Researcher: The target is a winged helix-turn-helix domain-containing protein from Bacteroidales, possibly just one domain of it.

Target sequence: MTDNAIGANAGNIWRLLCTKGSLSVRQIGDYTHYKDSLILLAIGWLSRENKVHISDRNGSIYIELSAVYPENYY

Starting minibinder: SISAKEAEKRLTAVLNNPNASDEEIIEALSQLIRALHAADEQGIELSDREFLKAIQALARGFDMYGRIMARRARASN

How does the binder sit?

Modeller: Every structure and binding effect described here is a computed prediction, with nothing measured. The binder uses its second and third helices. From helix 2, Ile33 and Leu36 meet the target's Leu41 and Leu40, while His37 and Asp40 hydrogen-bond to the target's Ser37. Helix 3 lays Phe51, Leu52, Ile55, Leu58, Ala59 and Phe62 across a largely hydrophobic surface running from the target's Val25 to its Trp45 and Arg48.

Researcher: The opening step is I33V+D40Q+L46E+D48Y. Ile33 touches the target's Leu41, Asp40 bonds to Ser37, Leu46 grazes Leu40, and Asp48 rests on Ile61. What happens?

Modeller: It scores far below the start, which remains the parent sequence, the design each step builds on. No reliable placement emerges for the binder. Disturbing the Ser37 bonds may matter, but the substitutions cannot be separated.

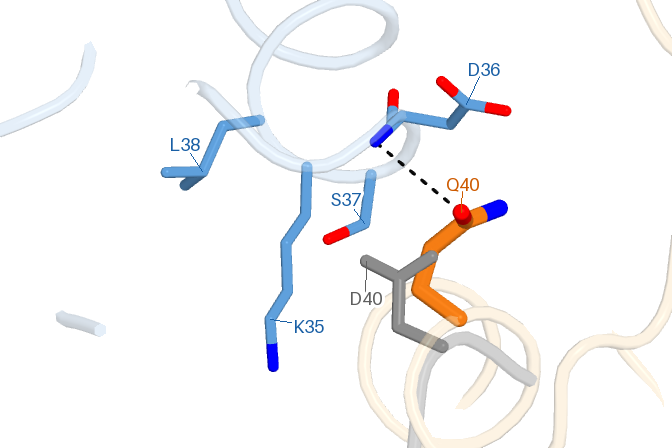
D40Q beside the target's Lys35, Asp36, Ser37 and Leu38, with the old side chain gray, the new one orange and target residues blue. The close-ups each come from a single predicted structure, whose polar contacts are dashed; the discussion ignores those that don't recur across predictions.

Researcher: What about I55M? Ile55 sits among the target's Leu40, Ile43 and Ile54.

Modeller: The predicted effect is strongly negative, and the binder's position becomes uncertain. Methionine is also hydrophobic, so this patch probably favors isoleucine's compact, branched shape over a longer, flexible chain.

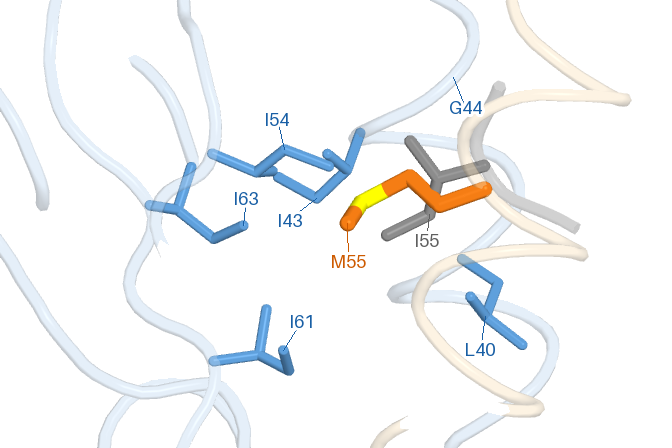
I55M with the target's Leu40, Ile43 and Ile54.

Researcher: H37F replaces the histidine that hydrogen-bonds to the target's Ser37.

Modeller: That ranks much lower. Phenylalanine touches the target's Ser37, Leu38 and Leu41 but cannot make the hydrogen bond. The added nonpolar contact apparently fails to compensate.

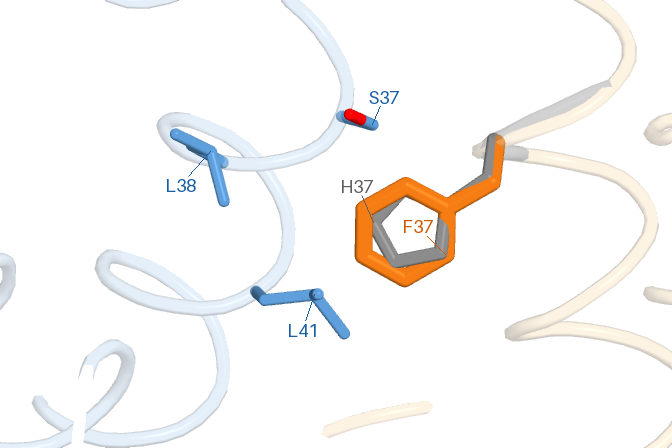
H37F with the target's Ser37, Leu38 and Leu41.

Researcher: And A59Q, where alanine lies against the target's Ser47 and Arg48?

Modeller: It is expected to hurt, so the start remains the parent sequence. Glutamine keeps both neighbors and adds a hydrogen bond to Ser47, so the contacts alone don't explain the drop.

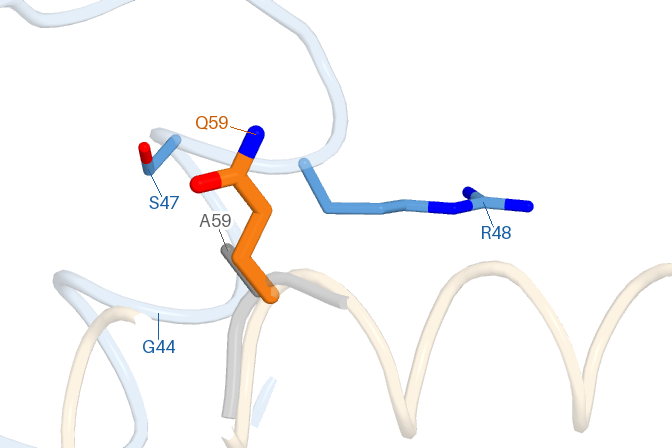
A59Q with the target's Gly44, Ser47 and Arg48.

Researcher: G66L changes a glycine in helix 3 that only brushes the target's Arg48.

Modeller: The modelled interface improves, and this becomes the parent sequence. Leucine rests against the target's Trp45 and Arg48, although the binder's Phe62 loses touch with Arg48, and Asp48 with Ile61. Leucine probably covers surface that glycine leaves bare, and it also favors a helix more than glycine does.

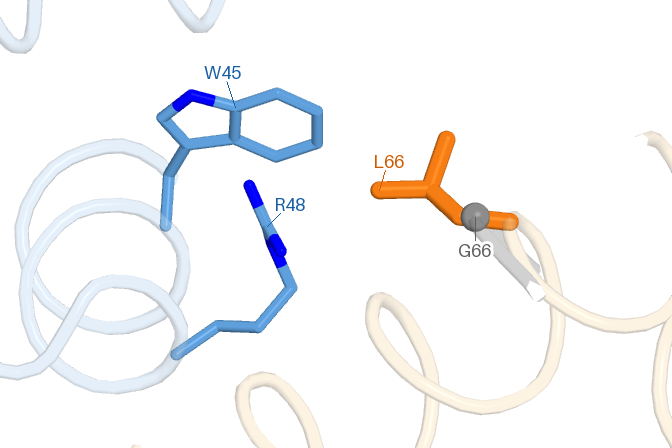
G66L with the target's Trp45 and Arg48.

Researcher: Next is S30E+L32F+D48E+S76A. Asp48 now touches the target's Ser60, and the others have no consistent contact.

Modeller: This scores above the parent sequence, and all four substitutions carry forward. Glu48 lies along the target's Gly59, Ser60 and Ile61 and hydrogen-bonds to the Ile61 backbone. Glu30 reaches the target's Met1, while Phe32 and Ala76 stay out of the interface. Glutamate's extra reach at 48 is a plausible contributor, but no substitution is isolated.

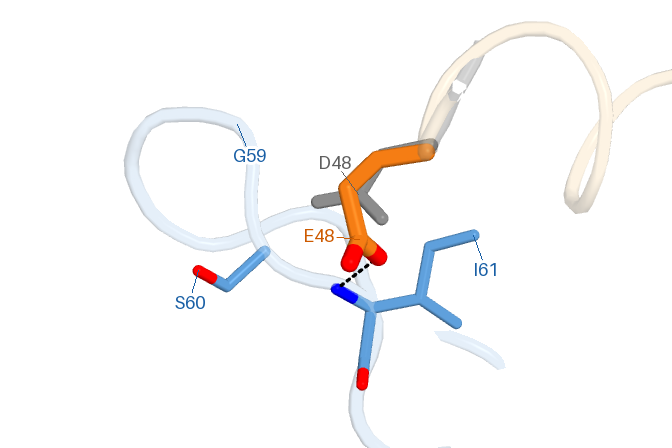
D48E with the target's Gly59, Ser60 and Ile61.

Researcher: How does E30A+E48K+L58I+D63E fare? Glu30 meets the target's Met1, Glu48 bonds to Ile61, Leu58 touches Leu40 and Leu41, and Asp63 touches Arg48.

Modeller: The modelled interface deteriorates sharply. Ala30 lets go of Met1, Lys48 lacks the backbone bond, and Ile58 trades Leu40 for the target's Gly44. Glu63 stays against Arg48. Any of those losses could contribute.

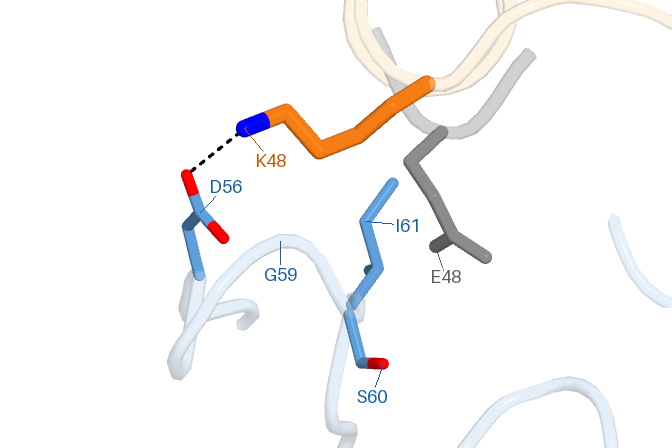
E48K with the target's Asp56, Gly59, Ser60 and Ile61.

Researcher: D40K reverses a charge. Asp40 touches the target's Lys35 and bonds to Ser37's side chain and backbone, but sits near the similarly charged Asp36.

Modeller: It ranks far lower, with no dependable binding arrangement. Lysine could in principle complement Asp36, but it cannot accept hydrogen bonds as aspartate does, and it may repel Lys35. The Ser37 bonds seem to outweigh the nearby like charge.

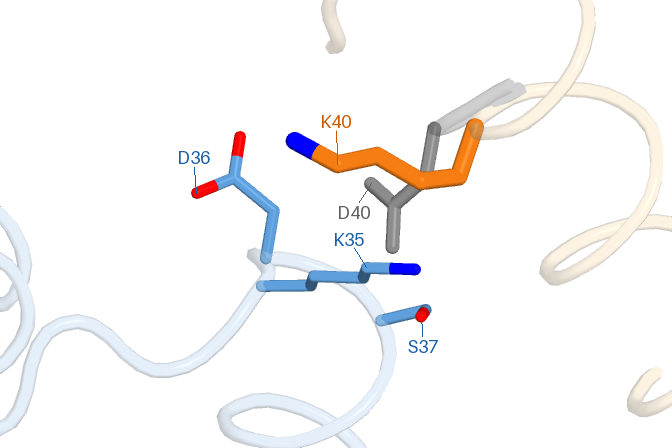
D40K with the target's Lys35, Asp36 and Ser37.

Researcher: L36W enlarges a leucine that leans on the target's Leu40.

Modeller: That is expected to hurt badly. Tryptophan still touches Leu40 and gains no new partner. The contacts give no clear cause, though the large ring may be hard to accommodate.

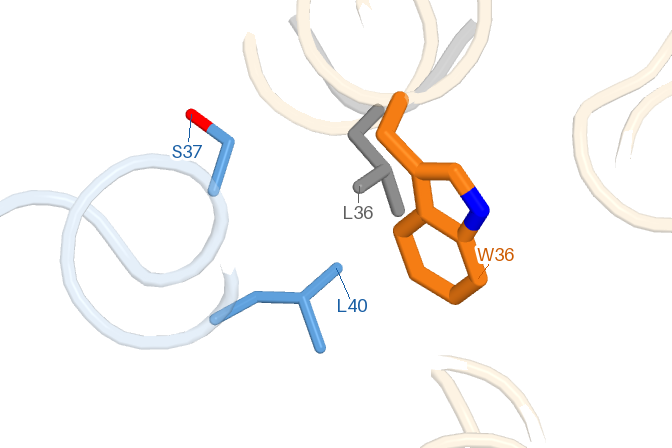
L36W with the target's Ser37 and Leu40.

Researcher: Consider L36I+L58Y+A59L+Y65K. Leu36 meets the target's Leu40, Leu58 meets Leu40 and Leu41, Ala59 faces Ser47 and Arg48, and Tyr65 skims Asp3.

Modeller: It scores well below the parent sequence, and the prediction cannot settle where the binder goes. Enlarging both 58 and 59 might crowd the center of the interface, but the other substitutions could also be responsible.

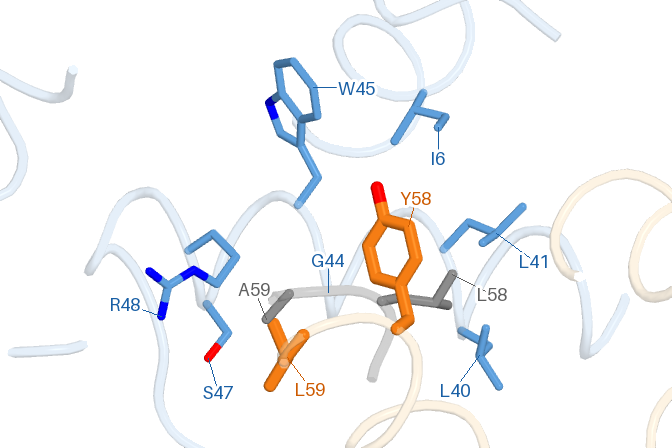
L58Y+A59L with the target's Leu40, Leu41, Gly44, Ser47 and Arg48.

Researcher: D40Y returns to the aspartate bonded to the target's Ser37.

Modeller: The predicted effect is negative. Tyrosine lies against the target's Asp36, Ser37 and Leu40 without those hydrogen bonds, and the binder's Glu48 loses its bond to Ile61. As with lysine, a short hydrogen-bond acceptor seems to be what is missing.

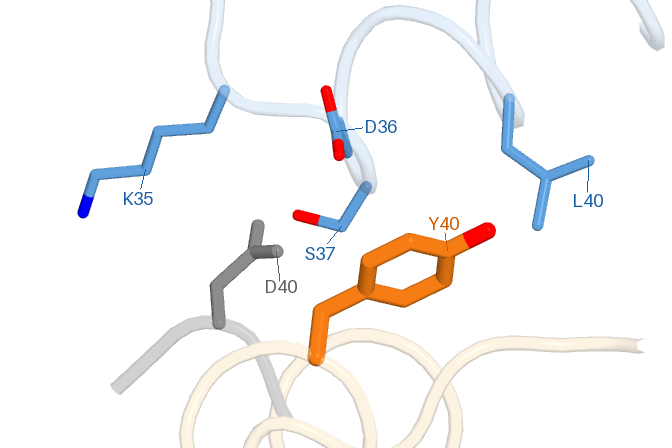
D40Y with the target's Lys35, Asp36, Ser37 and Leu40.

Researcher: What of L66R? Leu66 covers the target's Trp45 and Arg48.

Modeller: It ranks lower, so leucine stays. Arginine touches the same residues but brings a positive charge close to Arg48, and that repulsion is the likely cost.

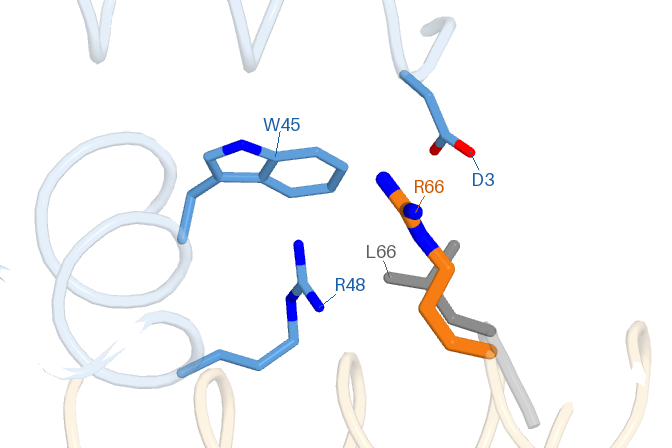
L66R with the target's Asp3, Trp45 and Arg48.

Researcher: F51K swaps out a ring that contacts the target's Val25, Asp36 and Leu40.

Modeller: This is expected to help, and it becomes the parent sequence. Lysine keeps Val25 and Leu40, presumably through its hydrocarbon stem. The binder's Asp40 is no longer close to the target's Asp36, though its Glu45 now is, and its Leu36 and Ala54 ease off Leu40. A positive charge may suit this acidic neighborhood, but no salt bridge appears, so the reason is uncertain.

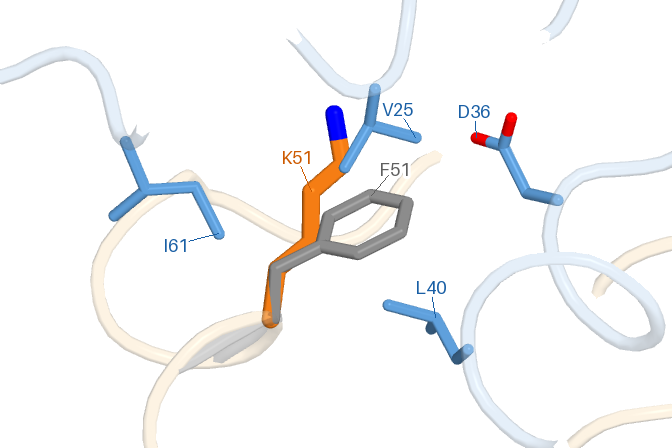
F51K with the target's Val25, Asp36 and Leu40.

Researcher: Then L36D+K51R+A54L+L66F. Leu36 grazes the target's Ser37 and Leu40, Lys51 touches Val25 and Leu40, Ala54 brushes Leu40, and Leu66 meets Trp45 and Arg48.

Modeller: The modelled interface deteriorates greatly. Arg51 forms a salt bridge with the target's Asp36 but leaves Val25. The binder's new Asp36 touches Ser37, while Leu54 and Phe66 keep their predecessors' partners. Elsewhere, His37 loses its bond to Ser37 and Leu58 loses Leu40. Those losses may outweigh the salt bridge, though no single substitution can be blamed.

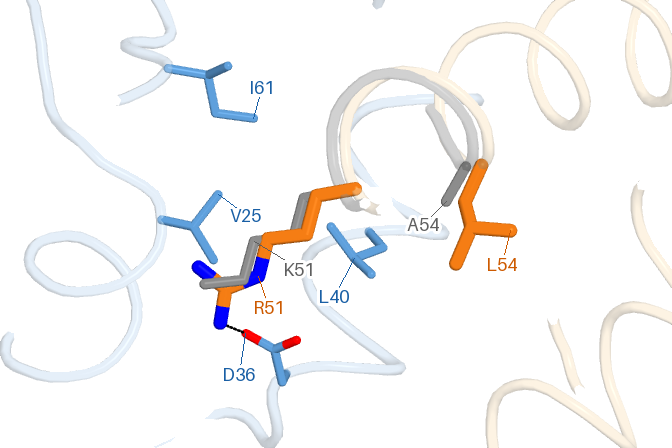
K51R+A54L with the target's Val25, Asp36 and Leu40.

Researcher: A59E puts an acid where alanine now touches the target's Gly44, Ser47 and Arg48.

Modeller: It scores about level with the parent sequence and is not kept. Glutamate hydrogen-bonds to Ser47 and stays against Arg48, but loses Gly44. Glutamine makes that bond too and ranks lower, so a negative charge near Arg48 may offset a cost of the larger side chain. That comparison spans different parent sequences, however.

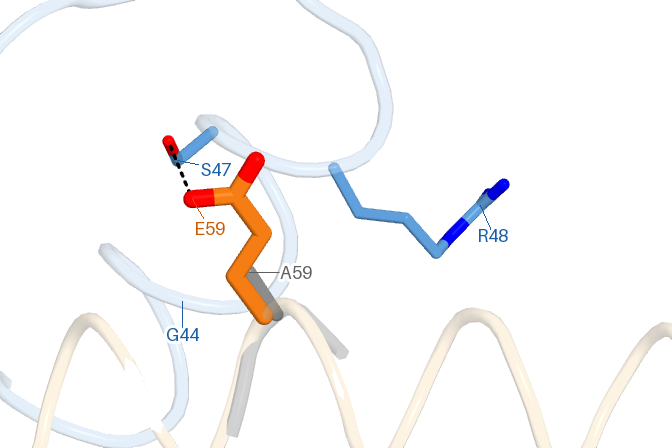
A59E with the target's Gly44, Ser47 and Arg48.

Researcher: How about L46F+E48K+L52F+F62H? Leu46 skims the target's Leu40, Glu48 bonds to Ile61, Leu52 touches Ile54, and Phe62 spans Ile6, Leu41, Gly44 and Trp45.

Modeller: The predicted effect is heavily negative. Phe46 meets the target's Asp36 and Leu40, Phe52 adds Ile61, and Lys48 gains a salt bridge to Asp56 while losing the backbone bond. His62 retains only Trp45. Withdrawing a hydrophobic ring from that patch is a likely cost, although it is not isolated here.

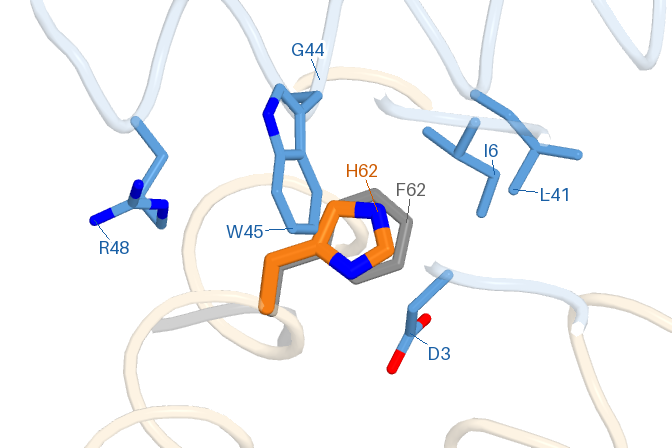
F62H with the target's Ile6, Leu41, Gly44 and Trp45.

Researcher: A59D places a shorter acid at the alanine facing the target's Gly44, Ser47 and Arg48.

Modeller: The ranking is essentially unchanged, and alanine stays. Like glutamate, aspartate bonds to Ser47, touches Arg48 and gives up Gly44. The gain and loss seem to balance.

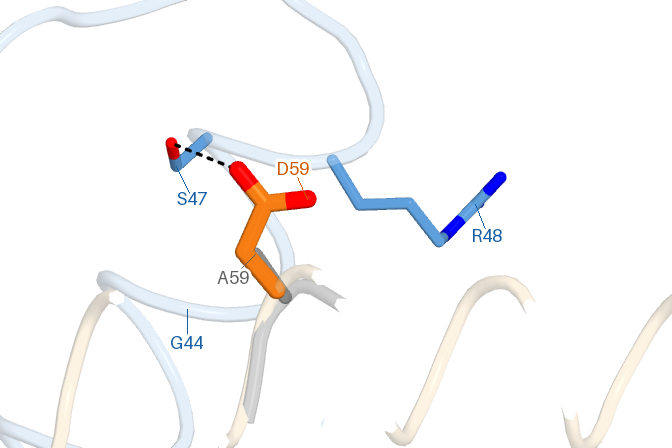
A59D with the target's Gly44, Ser47 and Arg48.

Researcher: And D63E alone? Asp63 lies against the target's Arg48.

Modeller: The predicted effect is about neutral, so it is not carried forward. Glutamate adds a salt bridge with Arg48, but such pairs often yield little when exposed to water. This also suggests that the other substitutions explain the drop with E30A+E48K+L58I+D63E.

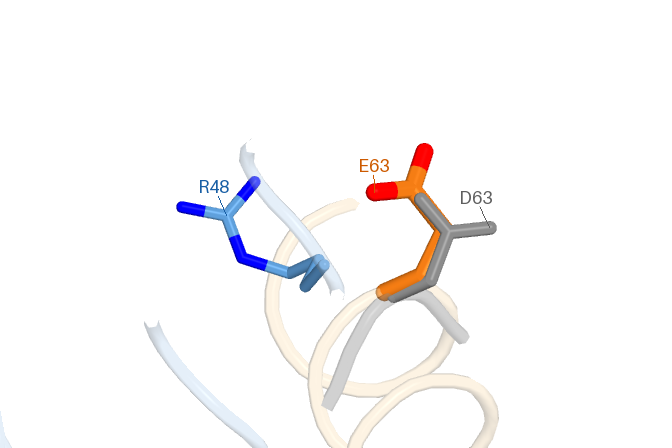
D63E with the target's Arg48.

Researcher: Which design comes out best overall?

Modeller: The one carrying S30E+L32F+D48E+F51K+G66L+S76A. It ranks far higher than the start, and its interface is predicted with confidence.

Final sequence: SISAKEAEKRLTAVLNNPNASDEEIIEALEQFIRALHAADEQGIELSEREKLKAIQALARGFDMYLRIMARRARAAN

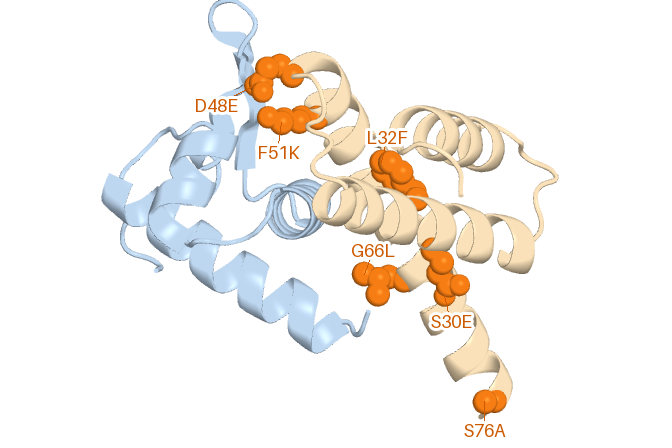
The final complex, with the target pale blue, the binder pale orange and side chains that differ from the start as orange spheres.

Researcher: So what does this target want from a binder?

Modeller: The predictions favor a closely fitted hydrophobic center. The binder's Ile33, Leu52, Ile55 and Leu58 cover the target's Leu40, Leu41, Ile43 and Ile54, with isoleucine strongly preferred to methionine at 55. Phe62 spans the target's Ile6, Leu41, Gly44 and Trp45, and leucine at 66 extends the cover across Trp45 and Arg48.

Around that center, they favor keeping His37 and Asp40 hydrogen-bonded to the target's Ser37, and lysine over phenylalanine at 51. Glu48 bonds to the target's Ile61 backbone, though its benefit is seen only alongside other substitutions. Alanine suffices at 59, where acids are tolerated, and either acid serves at 63.

They disfavor rings that sacrifice the Ser37 bonds, lysine at 40, tryptophan at 36, glutamine at 59 and a positive charge at 66 beside the target's Arg48. An extra hydrogen bond or salt bridge does not by itself mean stronger predicted binding.